Scientist: The target is ribosome-binding factor A from Candidatus Buchananbacteria: MAGRMEKVDELIAQQLGQIIVSEVELPKGSIVTITNVKTSPDLKHAKVSLSILPDDNKREVMSLLINNAYEFQKILNEKVTLRSVPKLRFQIDDSGQKAAELEALLDNLQ

The starting antibody Fv, with heavy (HC) and light (LC) chains each numbered sequentially, is: VH: EVQLVQSGPELKKPGASVKVSCKASGYDFELYEYNWVRQAPGQGLEWMGWIQGLPGETTYADDFKGRFVFSLDTSVSTAYLQISSLKAEDTAVYYCERDDSGDNWGQGTLVTVSS VL: DIQVTQSPSSLSASVGDRVTITCITSTDIDDDLNWYQQKPGKVPKLLISGASKLQPGVPSRFSGSGSGTDFTLTISSLQPEDVATYYCLQKKAFSRTFGQGTKVEIK

Predicted structure:
Amino acid sequence: MAGRMEKVDELIAQQLGQIIVSEVELPKGSIVTITNVKTSPDLKHAKVSLSILPDDNKREVMSLLINNAYEFQKILNEKVTLRSVPKLRFQIDDSGQKAAELEALLDNLQ
Amino acid sequence: EVQLVQSGPELKKPGASVKVSCKASGYDFELYEYNWVRQAPGQGLEWMGWIQGLPGETTYADDFKGRFVFSLDTSVSTAYLQISSLKAEDTAVYYCERDDSGDNWGQGTLVTVSS
Amino acid sequence: DIQVTQSPSSLSASVGDRVTITCITSTDIDDDLNWYQQKPGKVPKLLISGASKLQPGVPSRFSGSGSGTDFTLTISSLQPEDVATYYCLQKKAFSRTFGQGTKVEIK
């Protein structure tokens, strides 16, 4: 059975994903995926890991999300019934792309 | 190619200050987070804290709240660690590291504090 | 801060031996634990992320296991080039804590 912290992380990921789609207009052709949410044990902060495609749009999308973080936080606070809603902090997650690039490089060497 | 190149070794007297630089290249500096890690001679690794490129937020480990200050200069893609009121026990190698799954470390900067 | 206790502090083993290093955390960190190898005068090298995910280019004799509070790094058959100090790092959310390190030597 998932622990309480895993349930908080999942709730935040689900709600925040919908909030982002509804509240901001992403650059044309951009895809933003929440790949992970990790809430601190004291429940004060949540690290939101993001995959952003294409690479060329990473800076513009990340700035857009950070500039709207207060509004996302406000809406999240209203939508979830948690006694204390963690403060959101965003982070880029390149892990999937780096793995794919390494696989392609290794294939070319063989 | 992701690279972090740190400033050269420093020899300081107790009570002085030092500013270690960590210059990034090969990627968009502001999109990532930067850890600072200390290693005293013959000792283990200690996490000091980190700073986010955007929006510049910091987190310090409990033992490093005070004399240790992280900062960024985005115009030159450089992270900084400033240590004030240097003590002999601050003698260590200081590493910067990009906080991701990519394992990107600077080469380390030796700071020696000696009377 | 989350405390991490790494053991043993040092060990000596023969080439071909199975080597086990453990880290125990003061609180549940899920699988947010990395293992690093550091040779003298060198920067640390990431071996394993997420408790068990072997990094590209790392020999398959290295493996990691555990979740929650108890974590293990295993070298299935120790080689001369594995002489180094090994560190775990807990990475739960915004907290980071290194274990004290384990110095591995060849008999």

Colleague: Every structure and effect on binding here comes from computation rather than experiment.

Scientist: What do HC N104W and LC K92I do in the first round?

Colleague: They are predicted to be beneficial, giving the current lead. LC I92 rests against target P41 as the lysine does, and HC 104 only grazes target K98 either way. HC D99 gains a backbone hydrogen bond to target Q91. A nonpolar side chain may suit the proline, but neither mutation can be credited alone.

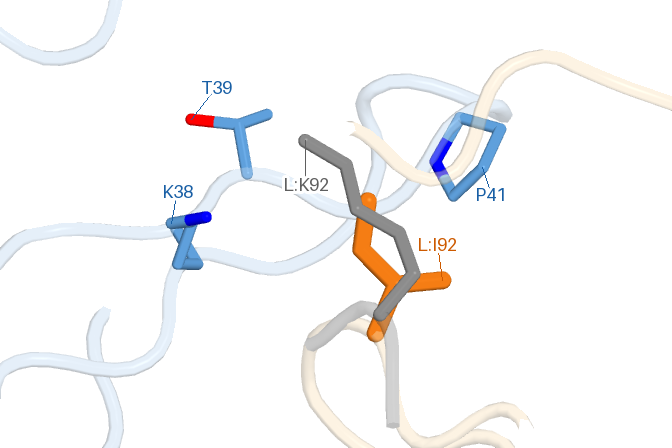
LC K92I near target K38, T39 and P41, with the old side chain gray, the new one orange and target residues blue. Here and below, any dashes link polar atoms that lie close in one sampled model; the text counts only contacts that most of the models share.

Scientist: What about LC D30I with LC A93L?

Colleague: That is a large predicted loss, so both are dropped. In the current lead, LC D30 forms a salt bridge with target K38, and LC A93 sits against target S40. The mutant cannot be placed reliably, leaving the cause unclear.

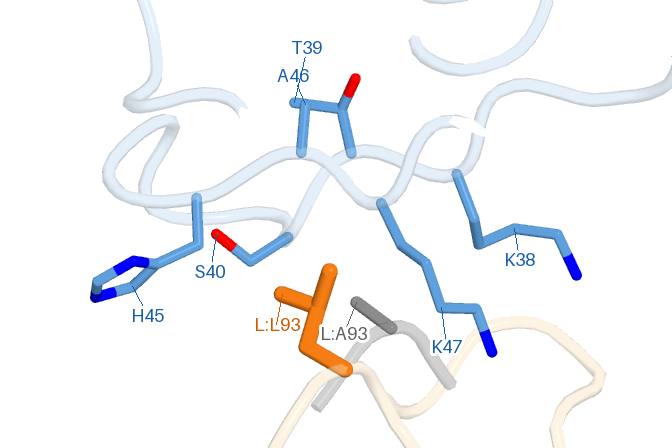
LC A93L near target K38, S40, H45 and K47.

Scientist: And LC D32W with LC R96F?

Colleague: They are predicted to be deleterious and are not kept. LC W32 lies across target K38, T39 and S40 but gives up the salt bridge to K38. LC F96 removes a positive charge near target K47 and makes no lasting contact. Perhaps neither change repays the lost charge pair.

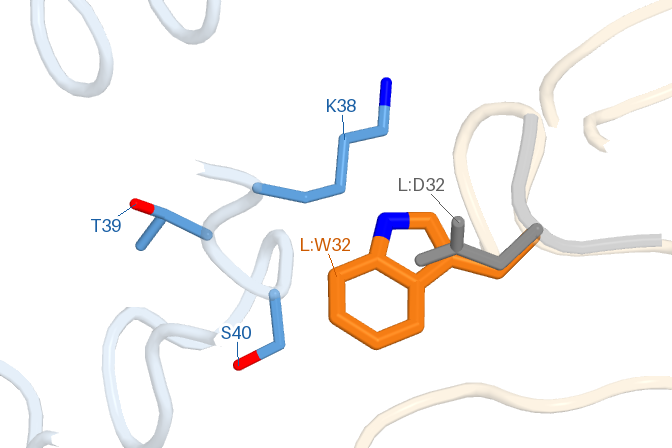
LC D32W by target K38, T39 and S40, with the old binder overlaid on the new pose.

Scientist: How does HC E30W fare?

Colleague: It is predicted to be damaging, so glutamate stays. Both side chains touch target R59, but only the acid forms a salt bridge. Hydrogen bonds to target F90 and Q91 also disappear, so the cost may not be purely local.

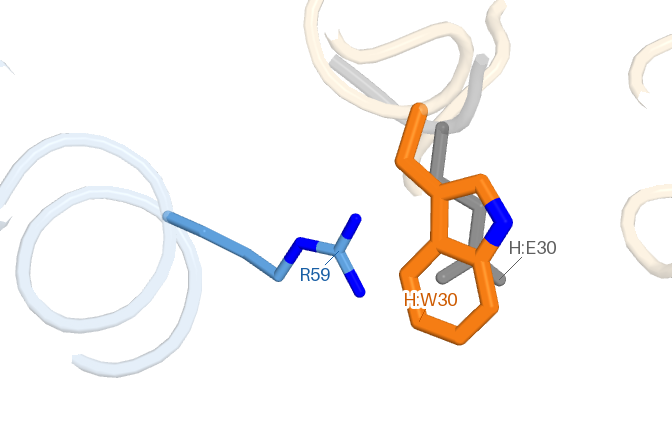
HC E30W beside target R59.

Scientist: What happens with HC S101N and LC D31Q?

Colleague: The pair is predicted to be neutral, and the current lead stands. HC 101 loses its faint contact with target S95 and K98, and LC 31 loses its salt bridge to target K38. That bridge may be dispensable because LC D30 and D32 also pair with the lysine.

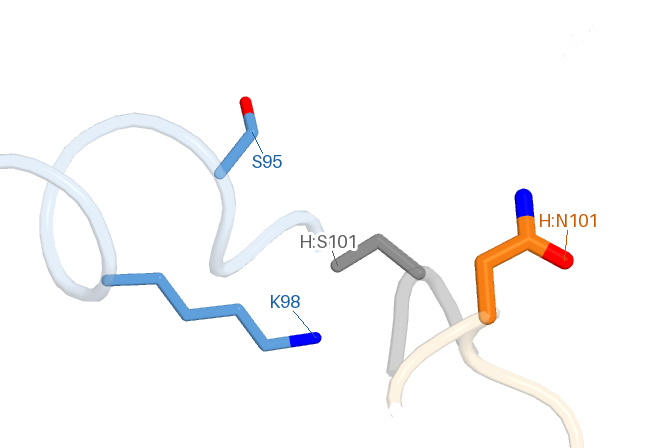
HC S101N near target S95 and K98.

Scientist: And LC D30R?

Colleague: It brings a predicted gain and joins the current lead. The aspartate pairs with target K38, whereas the arginine forms salt bridges with target E6 and D9. It also lies against target M5, K38 and P41 and hydrogen-bonds to the T39 backbone. Its length and positive charge probably let it reach that acidic helix while neighboring binder acids attend to the lysine.

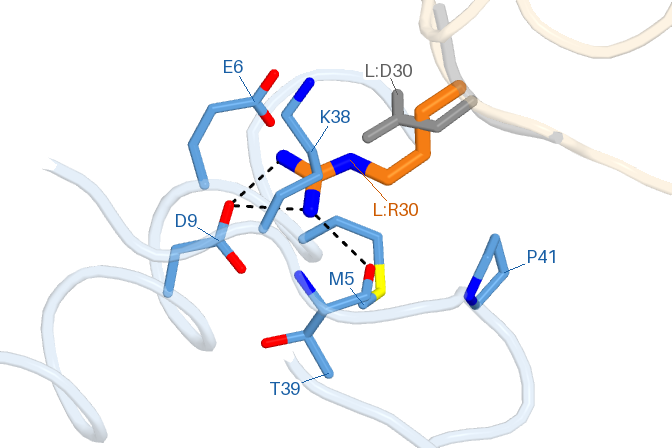
LC D30R among target M5, E6, D9, K38, T39 and P41, with the old binder overlaid on the new pose.

Scientist: What comes of HC E30Y with HC P55N?

Colleague: They are predicted to be tolerated, but are not adopted. HC Y30 trades a salt bridge for packing against target R59, and HC N55 has less contact with target I66 than proline has. New contact between HC L54 and target M62 may compensate.

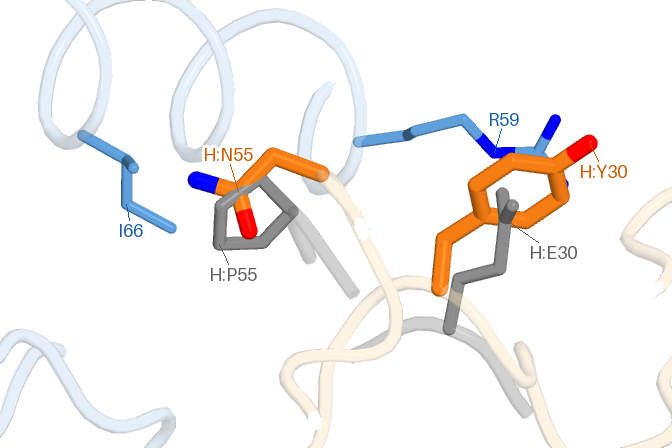
HC E30Y and HC P55N with target R59 and I66.

Scientist: How about HC D100N?

Colleague: The prediction is neutral, so aspartate remains. The acid pairs with target K98 but sits close to the like-charged target D94. Asparagine gives up both and touches target Q91, so the effects may cancel.

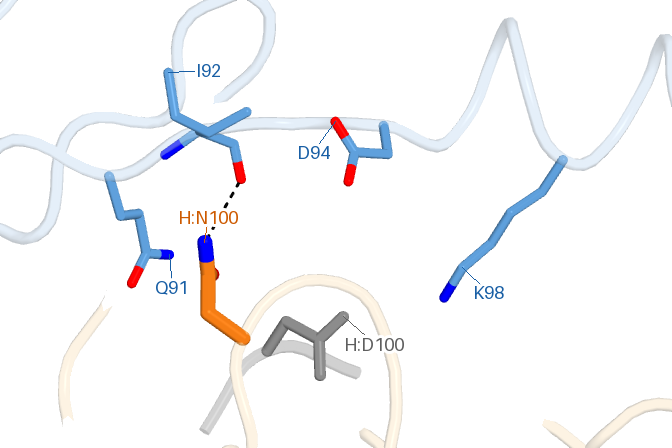
HC D100N near target Q91, I92, D94 and K98.

Scientist: And LC D32S?

Colleague: That is a predicted loss, and it is set aside. The short, uncharged serine only brushes target K38, losing the salt bridge. As with tryptophan, the missing negative charge seems the likely cause.

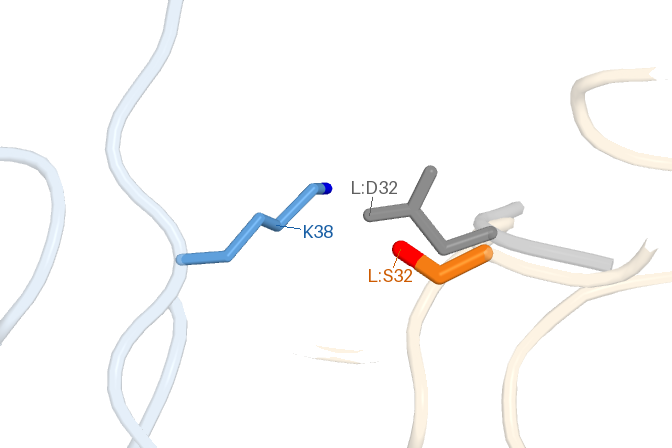
LC D32S beside target K38, with the old binder overlaid on the new pose.

Scientist: What do HC D28E and LC R96S do?

Colleague: They are predicted to be neutral and are not carried forward. The longer HC E28 keeps the salt bridge to target R59 and adds packing, while LC S96 removes a positive charge near target R89. Both look helpful, so the contacts do not explain the result.

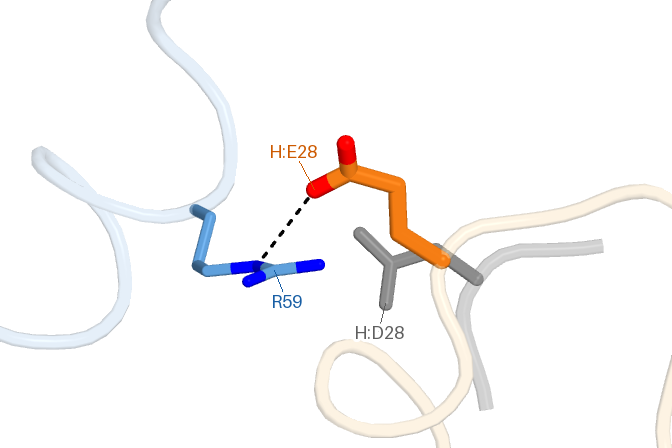
HC D28E beside target R59.

Scientist: What about LC R30K with LC A93V?

Colleague: Together they are predicted to be deleterious, leaving the current lead in place. Of the arginine's contacts, lysine retains only the salt bridge to target D9. LC 93 shifts from target H45 to K38, T39 and S40. Lysine lacks arginine's broad, flat tip, which may matter, though valine could contribute.

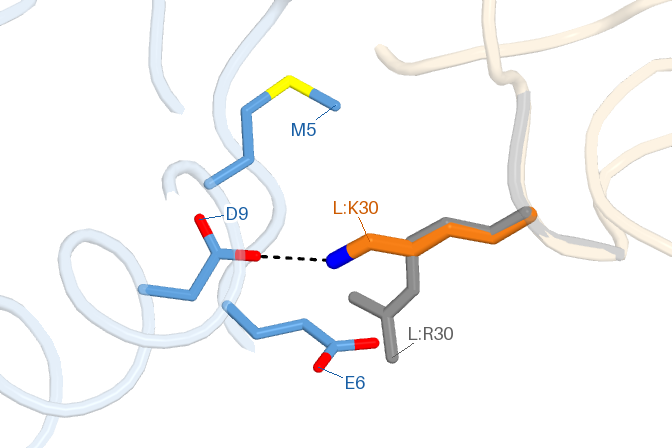
LC R30K near target M5, E6 and D9, with the old binder overlaid on the new pose.

Scientist: And HC L54R with LC F94Y?

Colleague: This round gives a predicted loss, and neither is kept. HC R54 replaces leucine's loose contacts with hydrogen bonds to target S63 and N67. LC Y94 stays against target H45 and R89, adding a hydrogen bond to the R89 backbone. Losses elsewhere, including HC L31 against target R59, may outweigh these bonds.

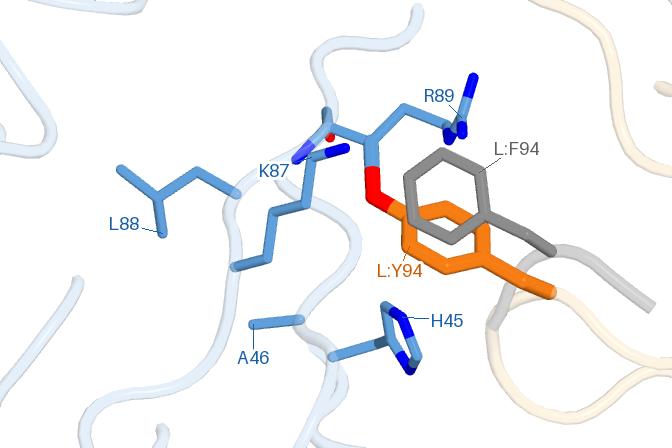
LC F94Y near target H45, K87 and R89.

Scientist: How does LC R30K fare alongside LC D31S?

Colleague: The combination is predicted to be damaging and is discarded. LC K30 merely touches target E6, with no salt bridge, and LC S31 lets go of target K38. Since an earlier pair removes LC D31 without predicted harm, lysine is the likelier cause.

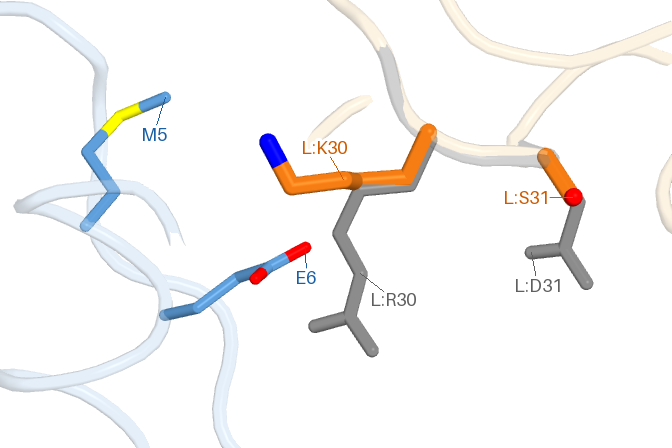
LC R30K and LC D31S with target M5 and E6, the old binder overlaid on the new pose.

Scientist: What happens with HC D28T and HC Y34I?

Colleague: They are predicted to be advantageous, and both enter the current lead. HC T28 gives up a salt bridge and only skims target R59, while HC 34 has no stable target contact either way. Nearby, HC E30 and Y32 gain packing against target R59 and D94, respectively. The loop may settle differently, but the mutated residues' own contacts do not explain the gain.

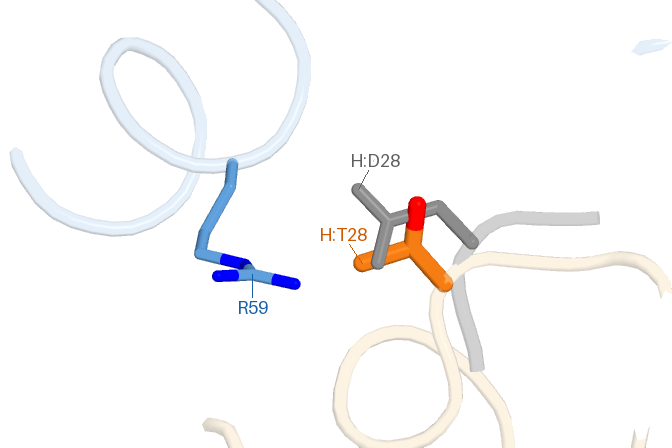
HC D28T beside target R59.

Scientist: And HC D100N on this background?

Colleague: Again it is predicted to be neutral and is left out. Here the aspartate has no salt bridge to lose. Asparagine removes the like charge near target D94 and hydrogen-bonds to the target I92 backbone, apparently to little effect.

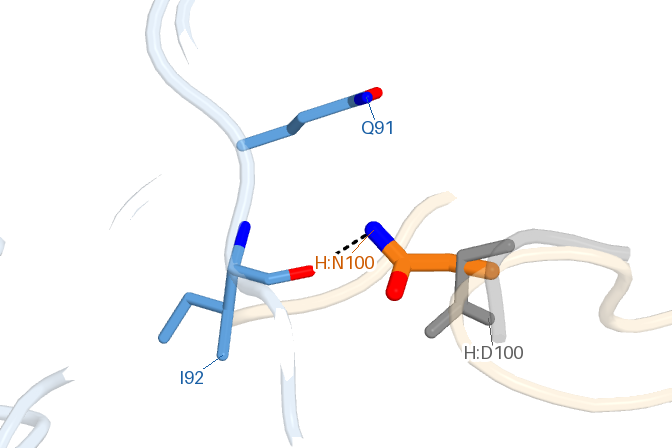
HC D100N near target Q91 and I92.

Scientist: What about HC W104N with LC R30D?

Colleague: These reversions bring a large predicted loss and are rejected. LC D30 returns to pairing with target K38, abandoning the network around target E6 and D9, and HC N104 loses a glancing contact with target K98. The earlier single mutation suggests that losing arginine matters, although tryptophan's share is not isolated.

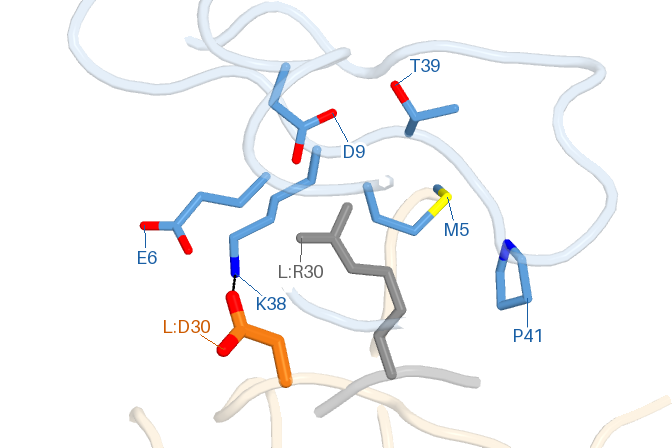
LC R30D among target M5, E6, D9, K38, T39 and P41.

Scientist: Which design is best overall?

Colleague: The one carrying HC D28T, Y34I and N104W with LC D30R and K92I, a large predicted gain over the start: VH: EVQLVQSGPELKKPGASVKVSCKASGYTFELYEINWVRQAPGQGLEWMGWIQGLPGETTYADDFKGRFVFSLDTSVSTAYLQISSLKAEDTAVYYCERDDSGDWWGQGTLVTVSS VL: DIQVTQSPSSLSASVGDRVTITCITSTDIRDDLNWYQQKPGKVPKLLISGASKLQPGVPSRFSGSGSGTDFTLTISSLQPEDVATYYCLQKIAFSRTFGQGTKVEIK

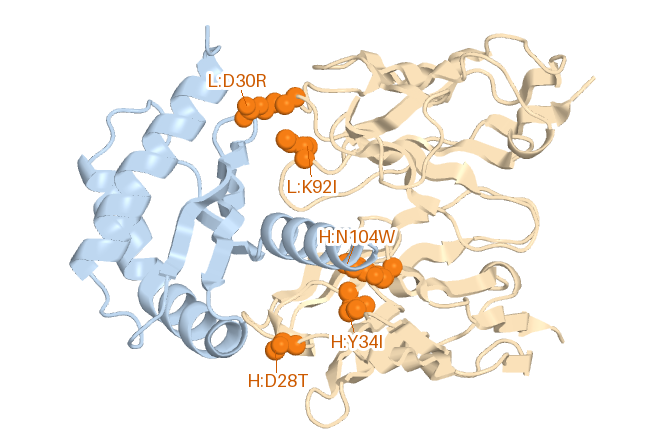
The final complex, with the target pale blue, the binder pale orange and side chains that differ from the start as orange spheres.

Scientist: So what does this target want from a binder?

Colleague: The predictions favor arginine at LC 30, reaching target E6 and D9, and aspartate at LC 32 for target K38. They also favor glutamate over tryptophan at HC 30, facing target R59, though tyrosine is tolerated in one pair.

In the modelled interface, nonpolar LC I92 covers target P41, LC F94 meets target H45 and R89, and HC L31 lies against target M62 and I92. The acids HC E33 and E57 pair with target R89. None of these is varied alone.

The predictions argue against removing the LC 32 charge or replacing the LC 30 arginine, even with lysine, though lysine appears only in paired mutations. They also disfavor LC D30I with A93L, and HC L54R with LC F94Y despite that pair's added hydrogen bonds.